# Fitting a helical minibinder to a Treponema prophage protein

A phenylalanine sits one residue from the end of the target chain, offering its aromatic ring alongside the leucines and isoleucines of nearby loops. The target is the Lj965 prophage protein from Treponema, or possibly one domain of it, and the binder is a 71-residue minibinder. All structures and outcomes here are computed predictions, and none comes from an experiment.

Target sequence: MVYNINMSGNLSKEEIEYLLNLEKNCKSSQKYIFPSLGGKIEIELSSTDKKEDFLLDVWRSHIDLTRTKFQNRARNTIPILRLDINSAPHKNPDGVQLGGTHFHIYREGYGDKFAYPLPDEFADCKSPGEFLEKFMDYCHIIKKPIIEEDLFV

Starting binder: QSARERILAAMRKLLERLAAQLDGEDRPLFERIQRAFERAANGEASDEEFLRAFAEFEDLAREFLRRKRNQ

The two are predicted to dock like this:
Amino acid sequence: MVYNINMSGNLSKEEIEYLLNLEKNCKSSQKYIFPSLGGKIEIELSSTDKKEDFLLDVWRSHIDLTRTKFQNRARNTIPILRLDINSAPHKNPDGVQLGGTHFHIYREGYGDKFAYPLPDEFADCKSPGEFLEKFMDYCHIIKKPIIEEDLFV
Amino acid sequence: QSARERILAAMRKLLERLAAQLDGEDRPLFERIQRAFERAANGEASDEEFLRAFAEFEDLAREFLRRKRNQ
């Protein structure tokens, strides 16, 4: 008997591939403002076929304007992608260490604990706003939220 | 350099950018932005006072830029 222990927190390799590849659309036409120091916004998304729900999370550190995090959560709970910028260094479960700017991709059996160097798409980003735009592209967010731009750097 | 000092440096750079766009209609708003910066730059400001001053600075700077876009 195959046990499915997926209580919204455990994804198989096949499920994560499916969720990563879905086109996602912002549900609301409201305007958002890029977070201030210590701020966070959560933006509701749905897949084009409406069968899956997602969140786009955007945070800014309370102590460093350049320290930001962007995260896509599947089924409103499960982090499937996260971009950490100028954060603390990260140590993977296998012992590999990464600097403060790194990219998490959900891995069956490990959740969001594995990180990687930034994909090449981010190589030319200089500001949090540019990183966010590319992160949204990487998540396959087609109908993007309206976000008033970051004022700094 | 402390975290607060780095944030103040970023605020100063933004203030310089706003000053370059300043005209007479915007001077009262610009002066409010300057006063918010001065409160944040107060060396005796608590963390709470600093964050409140930063939030005010940011709100007013956004208003300034929105006005310039609409002129």

At the start, the binder's first helix lays Ala3 against target Ile63, Ile7 against target Leu37, Ile63 and Leu65, and Leu14 against target Leu151 and Phe152. From its third helix, Leu51 and Phe54 meet target Leu37, while Phe54, Phe57 and Glu58 gather around target Phe152. Binder Arg62 and Arg66 form salt bridges with target Glu148.

## Design 1: Asp23 to Gly

Asp23 to Gly gives stronger predicted binding than the starting design. This binder loop position has no lasting contact with the target before or after, although the pose shifts. Glycine may let the loop turn more easily, but the contacts do not explain the gain. The design becomes the baseline, on which further changes are made.

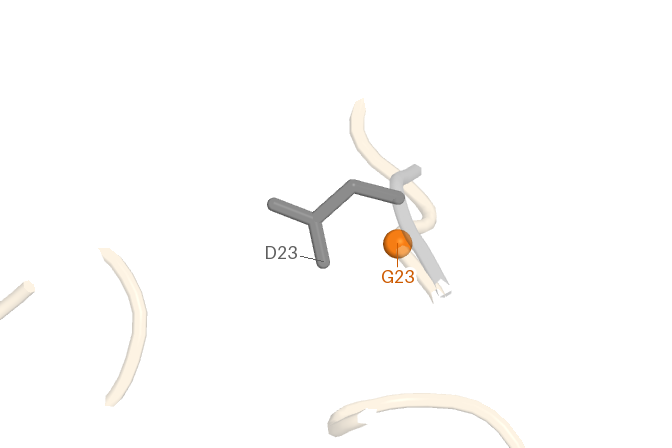
Asp23 to Gly, with the old side chain gray and the new one orange; target residues, blue in close-ups, are too distant to appear here. The close-ups each come from a single predicted structure, whose polar contacts are dashed; the text counts only contacts that most of the models share.

## Design 2: Ala3 to Pro and Ile7 to Thr

Ala3 to Pro with Ile7 to Thr renders the binder far more potent in predicted binding. Pro3 keeps alanine's contact with target Ile63 and adds target Asp64. Where Ile7 lay against target Leu37 and Leu65, Thr7 stays on Leu65 and hydrogen-bonds to the backbone of target Ile63 and Leu65. Loops often leave backbone groups unpaired, which suits a small hydroxyl side chain.

Binder Arg6 also gains a salt bridge to target Asp64 and contact with target Thr66, while binder Glu58 and Arg62 give up some contacts. This comparison cannot divide the credit, and both changes enter the baseline.

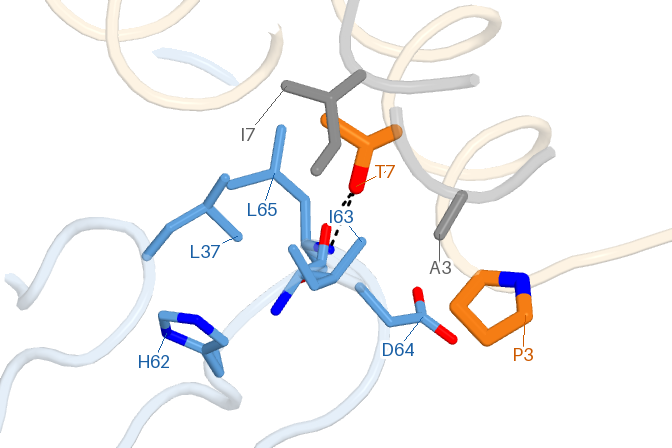
Ala3 to Pro and Ile7 to Thr, with target Leu37 and His62 through Leu65.

## Design 3: Leu51 to Glu

Given Leu51 to Glu, the binder is expected to bind less well than the baseline. Glutamate retains leucine's packing against target His62 and Ile63 and even adds a hydrogen bond to the histidine. That bond probably fails to repay the cost of partly burying a charge beside the isoleucine. Leucine stays.

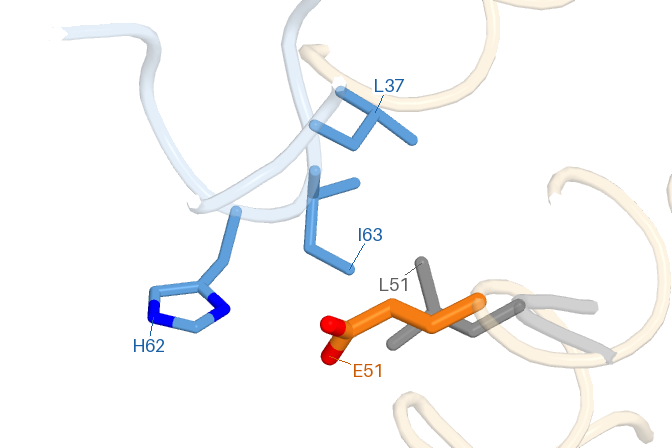
Leu51 to Glu beside target Leu37, His62 and Ile63.

## Design 4: Thr7 to Phe

With Thr7 to Phe, the binder is predicted to underperform the baseline by a wide margin. No reliable pose emerges, so there are no new contacts to inspect. The ring cannot replace threonine's hydrogen bonds to the target backbone and is probably too bulky beside target Leu65.

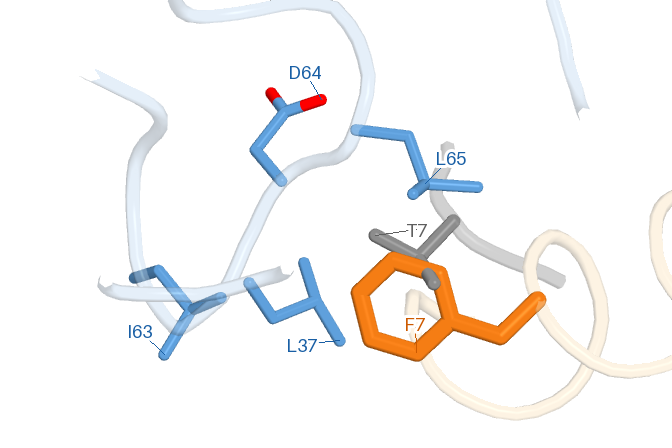
Thr7 to Phe with target Leu37, Ile63, Asp64 and Leu65.

## Design 5: Leu14 to Ile and Arg17 to His

Against the baseline, Leu14 to Ile with Arg17 to His gives weaker predicted binding. Ile14 still meets target Leu151 and Phe152, but His17 loses arginine's hydrogen bond to the backbone of target Leu151. Histidine's shorter reach is a plausible cause, though isoleucine is also less comfortable in a helix than leucine. Neither change is kept.

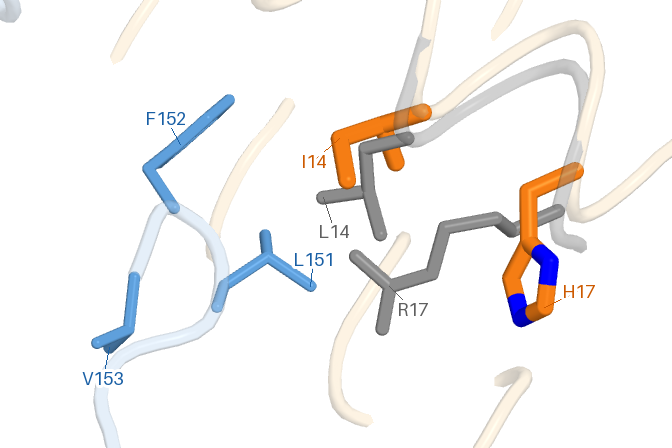
Leu14 to Ile and Arg17 to His near target Leu151, Phe152 and Val153.

## Design 6: Phe54 to Met

Phe54 to Met makes the binder much less potent in the prediction. The baseline's ring spans target Leu37, Leu65 and Phe152, joining separate stretches of the chain, whereas the variant has no dependable placement. Methionine is hydrophobic too, but presumably too slender and flexible to fill that space.

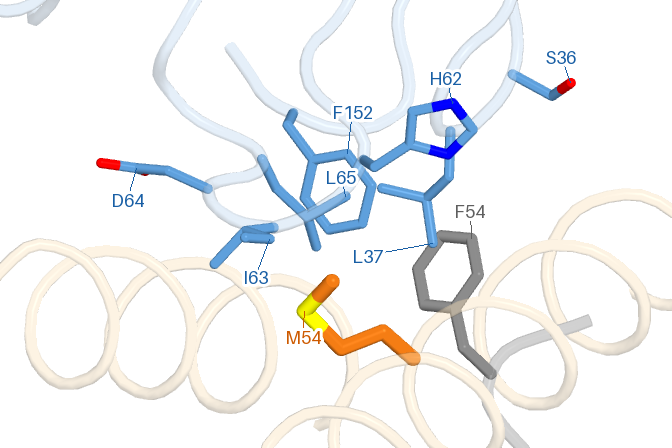
Phe54 to Met among target residues including Leu37, Leu65 and Phe152.

## Design 7: Glu58 to Trp

If the binder carries Glu58 to Trp, it is expected to bind far worse. Glutamate hydrogen-bonds to target Ser36 while resting against target Phe152. With tryptophan the pose is uncertain, and the likely trouble is a large ring crowding the site where a carboxylate met the serine.

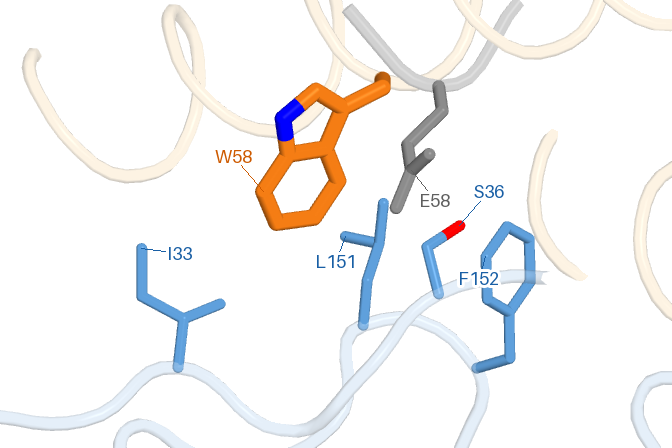
Glu58 to Trp overlaid on the baseline pose, with target Ile33, Ser36, Leu151 and Phe152.

## Design 8: Arg6 to Tyr

With Arg6 to Tyr, modelled binding falls far short of the baseline. Arginine lies along target Asp64 and Thr66 and pairs with the aspartate's charge. Tyrosine cannot supply that salt bridge, which may be why the variant finds no convincing position on the target.

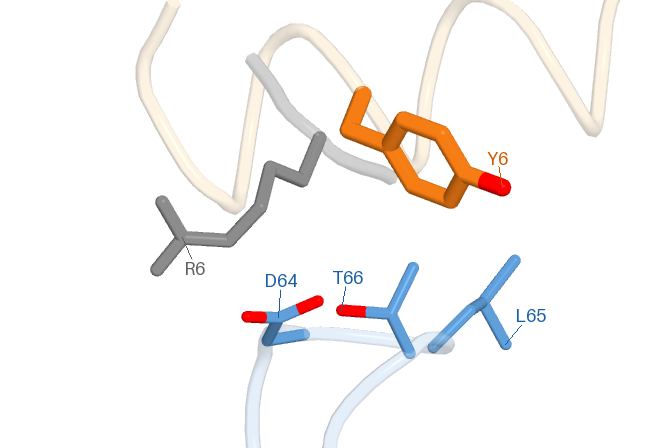
Arg6 to Tyr beside target Asp64, Leu65 and Thr66.

## Design 9: Arg17 to Phe and Asp47 to Tyr

Arg17 to Phe with Asp47 to Tyr is predicted to be far weaker than the baseline, and its binding geometry is unresolved. Phenylalanine cannot reproduce arginine's hydrogen bond to the backbone of target Leu151, and tyrosine adds bulk where aspartate only grazed target Ile63. Either change, or both, could be responsible.

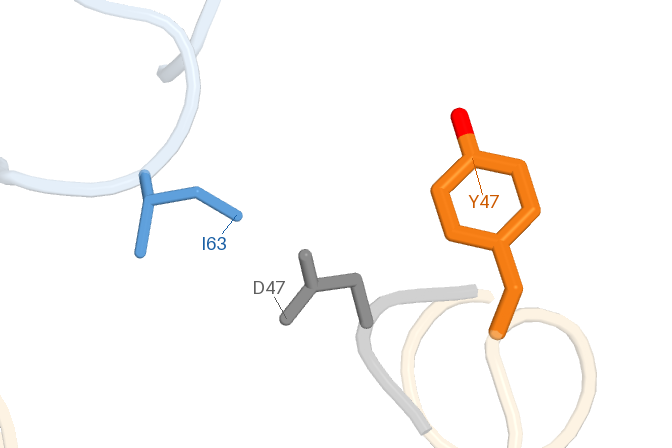
Asp47 to Tyr overlaid on the baseline pose, near target Ile63.

## Design 10: Thr7 to Val

Thr7 to Val renders the binder far less potent in computed binding. Valine contacts target Leu37 and Leu65 but makes none of threonine's hydrogen bonds to the target backbone. Binder Pro3 and Arg6 lose target Asp64, and binder Glu58 comes near the like charge of target Asp150. Since valine is almost the same shape as threonine, this points to the hydroxyl as what aligns the helix with the target loop.

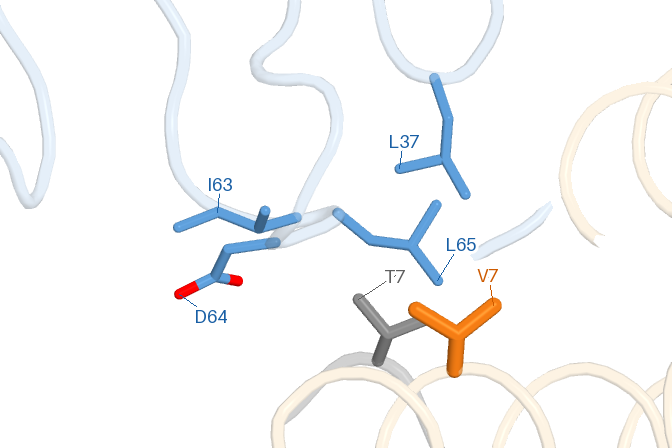
Thr7 to Val with target Leu37, Ile63, Asp64 and Leu65.

## Design 11: Pro3 to Asp and Phe57 to Ile

Given Pro3 to Asp and Phe57 to Ile, the binder is predicted to bind much worse. Asp3 still touches target Ile63 and Asp64, but now sets one negative charge beside another. Ile57 loses the contact that phenylalanine made with target Phe152. Repulsion and lost aromatic packing may both contribute.

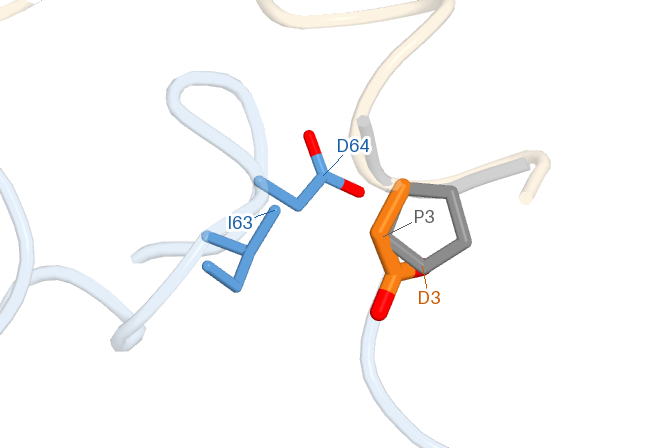
Pro3 to Asp next to target Ile63 and Asp64.

## Design 12: Arg6 to Glu

The binder with Arg6 to Glu greatly underperforms the baseline in predicted binding. Glutamate only brushes target Asp64 and Thr66, the salt bridge is gone, and binder Pro3 loses target Ile63. Together with the tyrosine result, this suggests that the position needs a positive charge with enough reach.

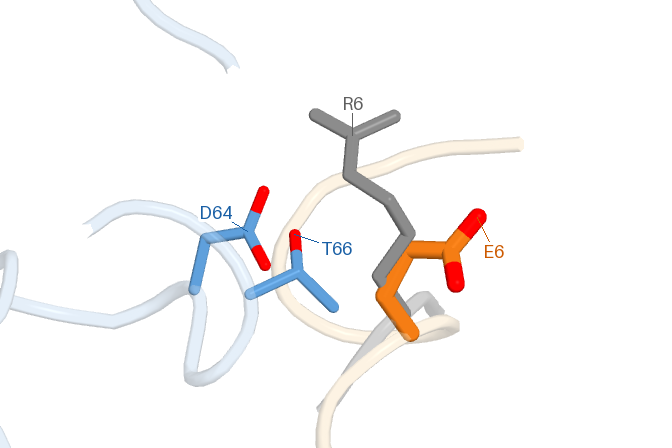
Arg6 to Glu opposite target Asp64 and Thr66.

## Design 13: Arg4 to Lys and Phe54 to Tyr

Compared with the baseline, Arg4 to Lys with Phe54 to Tyr gives far weaker modelled binding. Lys4 settles against target Ile63, which arginine hardly reached. Tyr54 keeps the ring's contacts with target Leu37, Leu65 and Phe152, although binder Glu58 loses target Phe152. These contacts scarcely explain so large a drop. Burying tyrosine's hydroxyl may be costly, but its effect is not isolated.

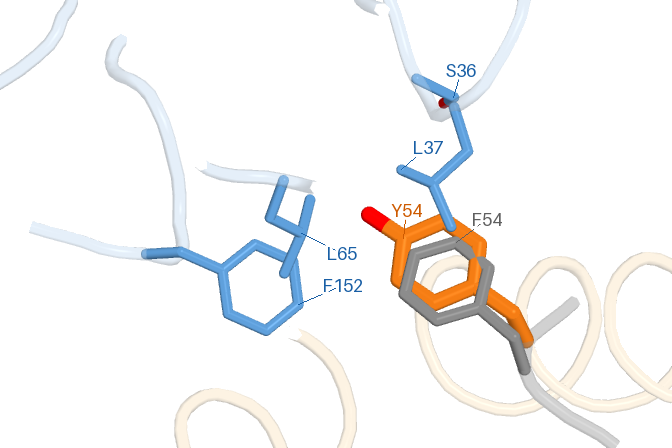
Phe54 to Tyr among target Ser36, Leu37, Leu65 and Phe152.

## Design 14: Glu58 to Ile and Arg62 to Met

Glu58 to Ile with Arg62 to Met leaves the binder much less potent in the prediction, with no trustworthy pose. In the baseline, Glu58 hydrogen-bonds to target Ser36 and Arg62 rests on target Leu151. Losing the serine's partner would fit the earlier tryptophan result, though methionine may share the blame.

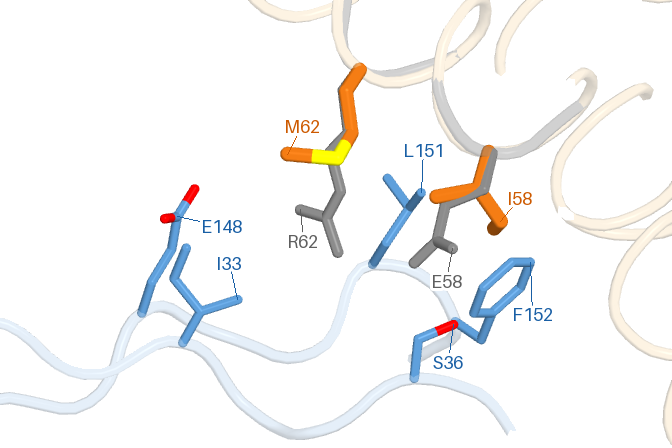
Glu58 to Ile and Arg62 to Met overlaid on the baseline pose, with target residues including Ser36, Leu151 and Phe152.

## Design 15: Pro3 to Arg

If given Pro3 to Arg, the binder is expected to bind far more poorly. Proline, well tolerated in a helix's first turn, fits compactly against target Ile63 and Asp64. The variant cannot be placed reliably, despite a charge complementary to the aspartate. As the Asp3 design also fared badly, a small, uncharged residue seems preferable.

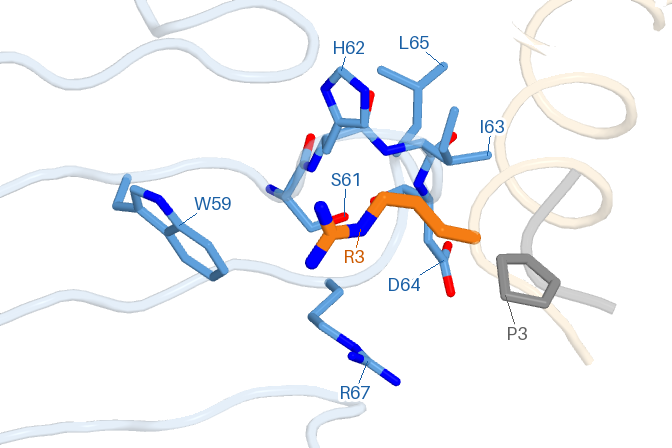
Pro3 to Arg overlaid on the baseline pose, with target residues including Ile63, Asp64 and Arg67.

## Design 16: Thr7 to Val and Leu51 to Val

With Thr7 to Val and Leu51 to Val, predicted binding trails far behind the baseline. Val7 again meets target Leu37 and Leu65 without the hydrogen bonds, and binder Pro3 and Arg6 lose their packing against target Asp64. Val51 merely skims target Leu37 and His62, where leucine sat against target His62 and Ile63. Val7 alone brings a large loss, so the cost of Val51 is unclear.

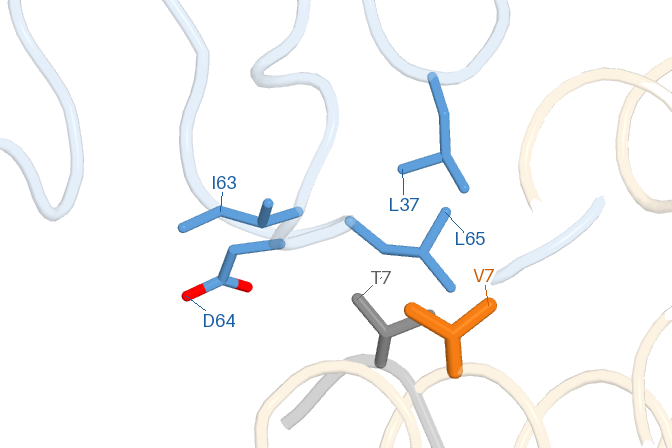
Thr7 to Val in this design, beside target Leu37 and Ile63 through Leu65.

## Design 17: Ala10 to Leu

Ala10 to Leu gives stronger predicted binding than the baseline. Alanine hardly reaches target Leu65 and Phe152, whereas leucine packs against both and against target Thr66. It appears to fill a gap between the target's loop and its tail with a hydrophobic side chain that also suits a helix. The change is kept.

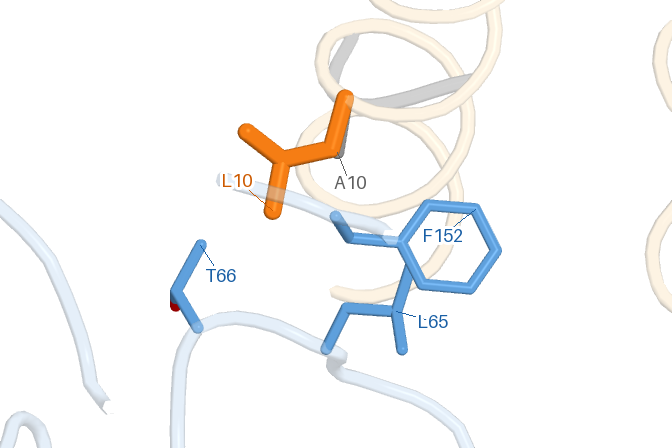
Ala10 to Leu with target Leu65, Thr66 and Phe152.

## What this target wants from a binder

Design 17 is the best overall and is predicted to bind far better than the start. It carries Ala3 to Pro, Ile7 to Thr, Ala10 to Leu and Asp23 to Gly.

Final binder: QSPRERTLALMRKLLERLAAQLGGEDRPLFERIQRAFERAANGEASDEEFLRAFAEFEDLAREFLRRKRNQ

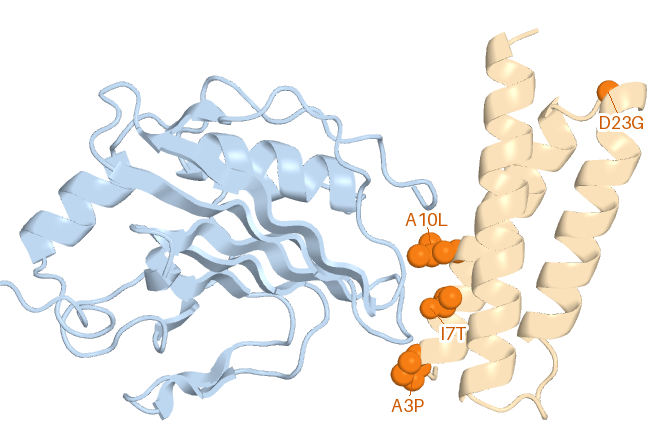
The final complex, with the target pale blue, the binder pale orange and side chains that differ from the start as orange spheres.

The predictions favor a hydrophobic center built around target Phe152 and Leu65. The binder supplies Phe54, Leu10, Leu14 and Phe57 there, while its Phe50 and Leu51 cover target Ile63 and its compact Pro3 meets target Ile63 and Asp64.

Around that center, they favor specific polar partners on the binder: Thr7 for the backbone of target Ile63 and Leu65, Arg6 for target Asp64, and Glu58 for target Ser36. Binder Arg17 bonds to the backbone of target Leu151 and binder Arg62 rests against that leucine, though these, like binder Leu14 and Phe57, were changed only alongside other residues.

The predictions disfavor losing the hydroxyl at binder position 7 or the positive charge at 6, putting a charge at 3 or an acid at 51, and replacing Phe54 with methionine or Glu58 with a hydrophobic residue. Extra hydrophobic bulk is favored where a small side chain leaves room beside nonpolar target residues, as at binder position 10, provided no hydrogen bond or salt bridge is given up.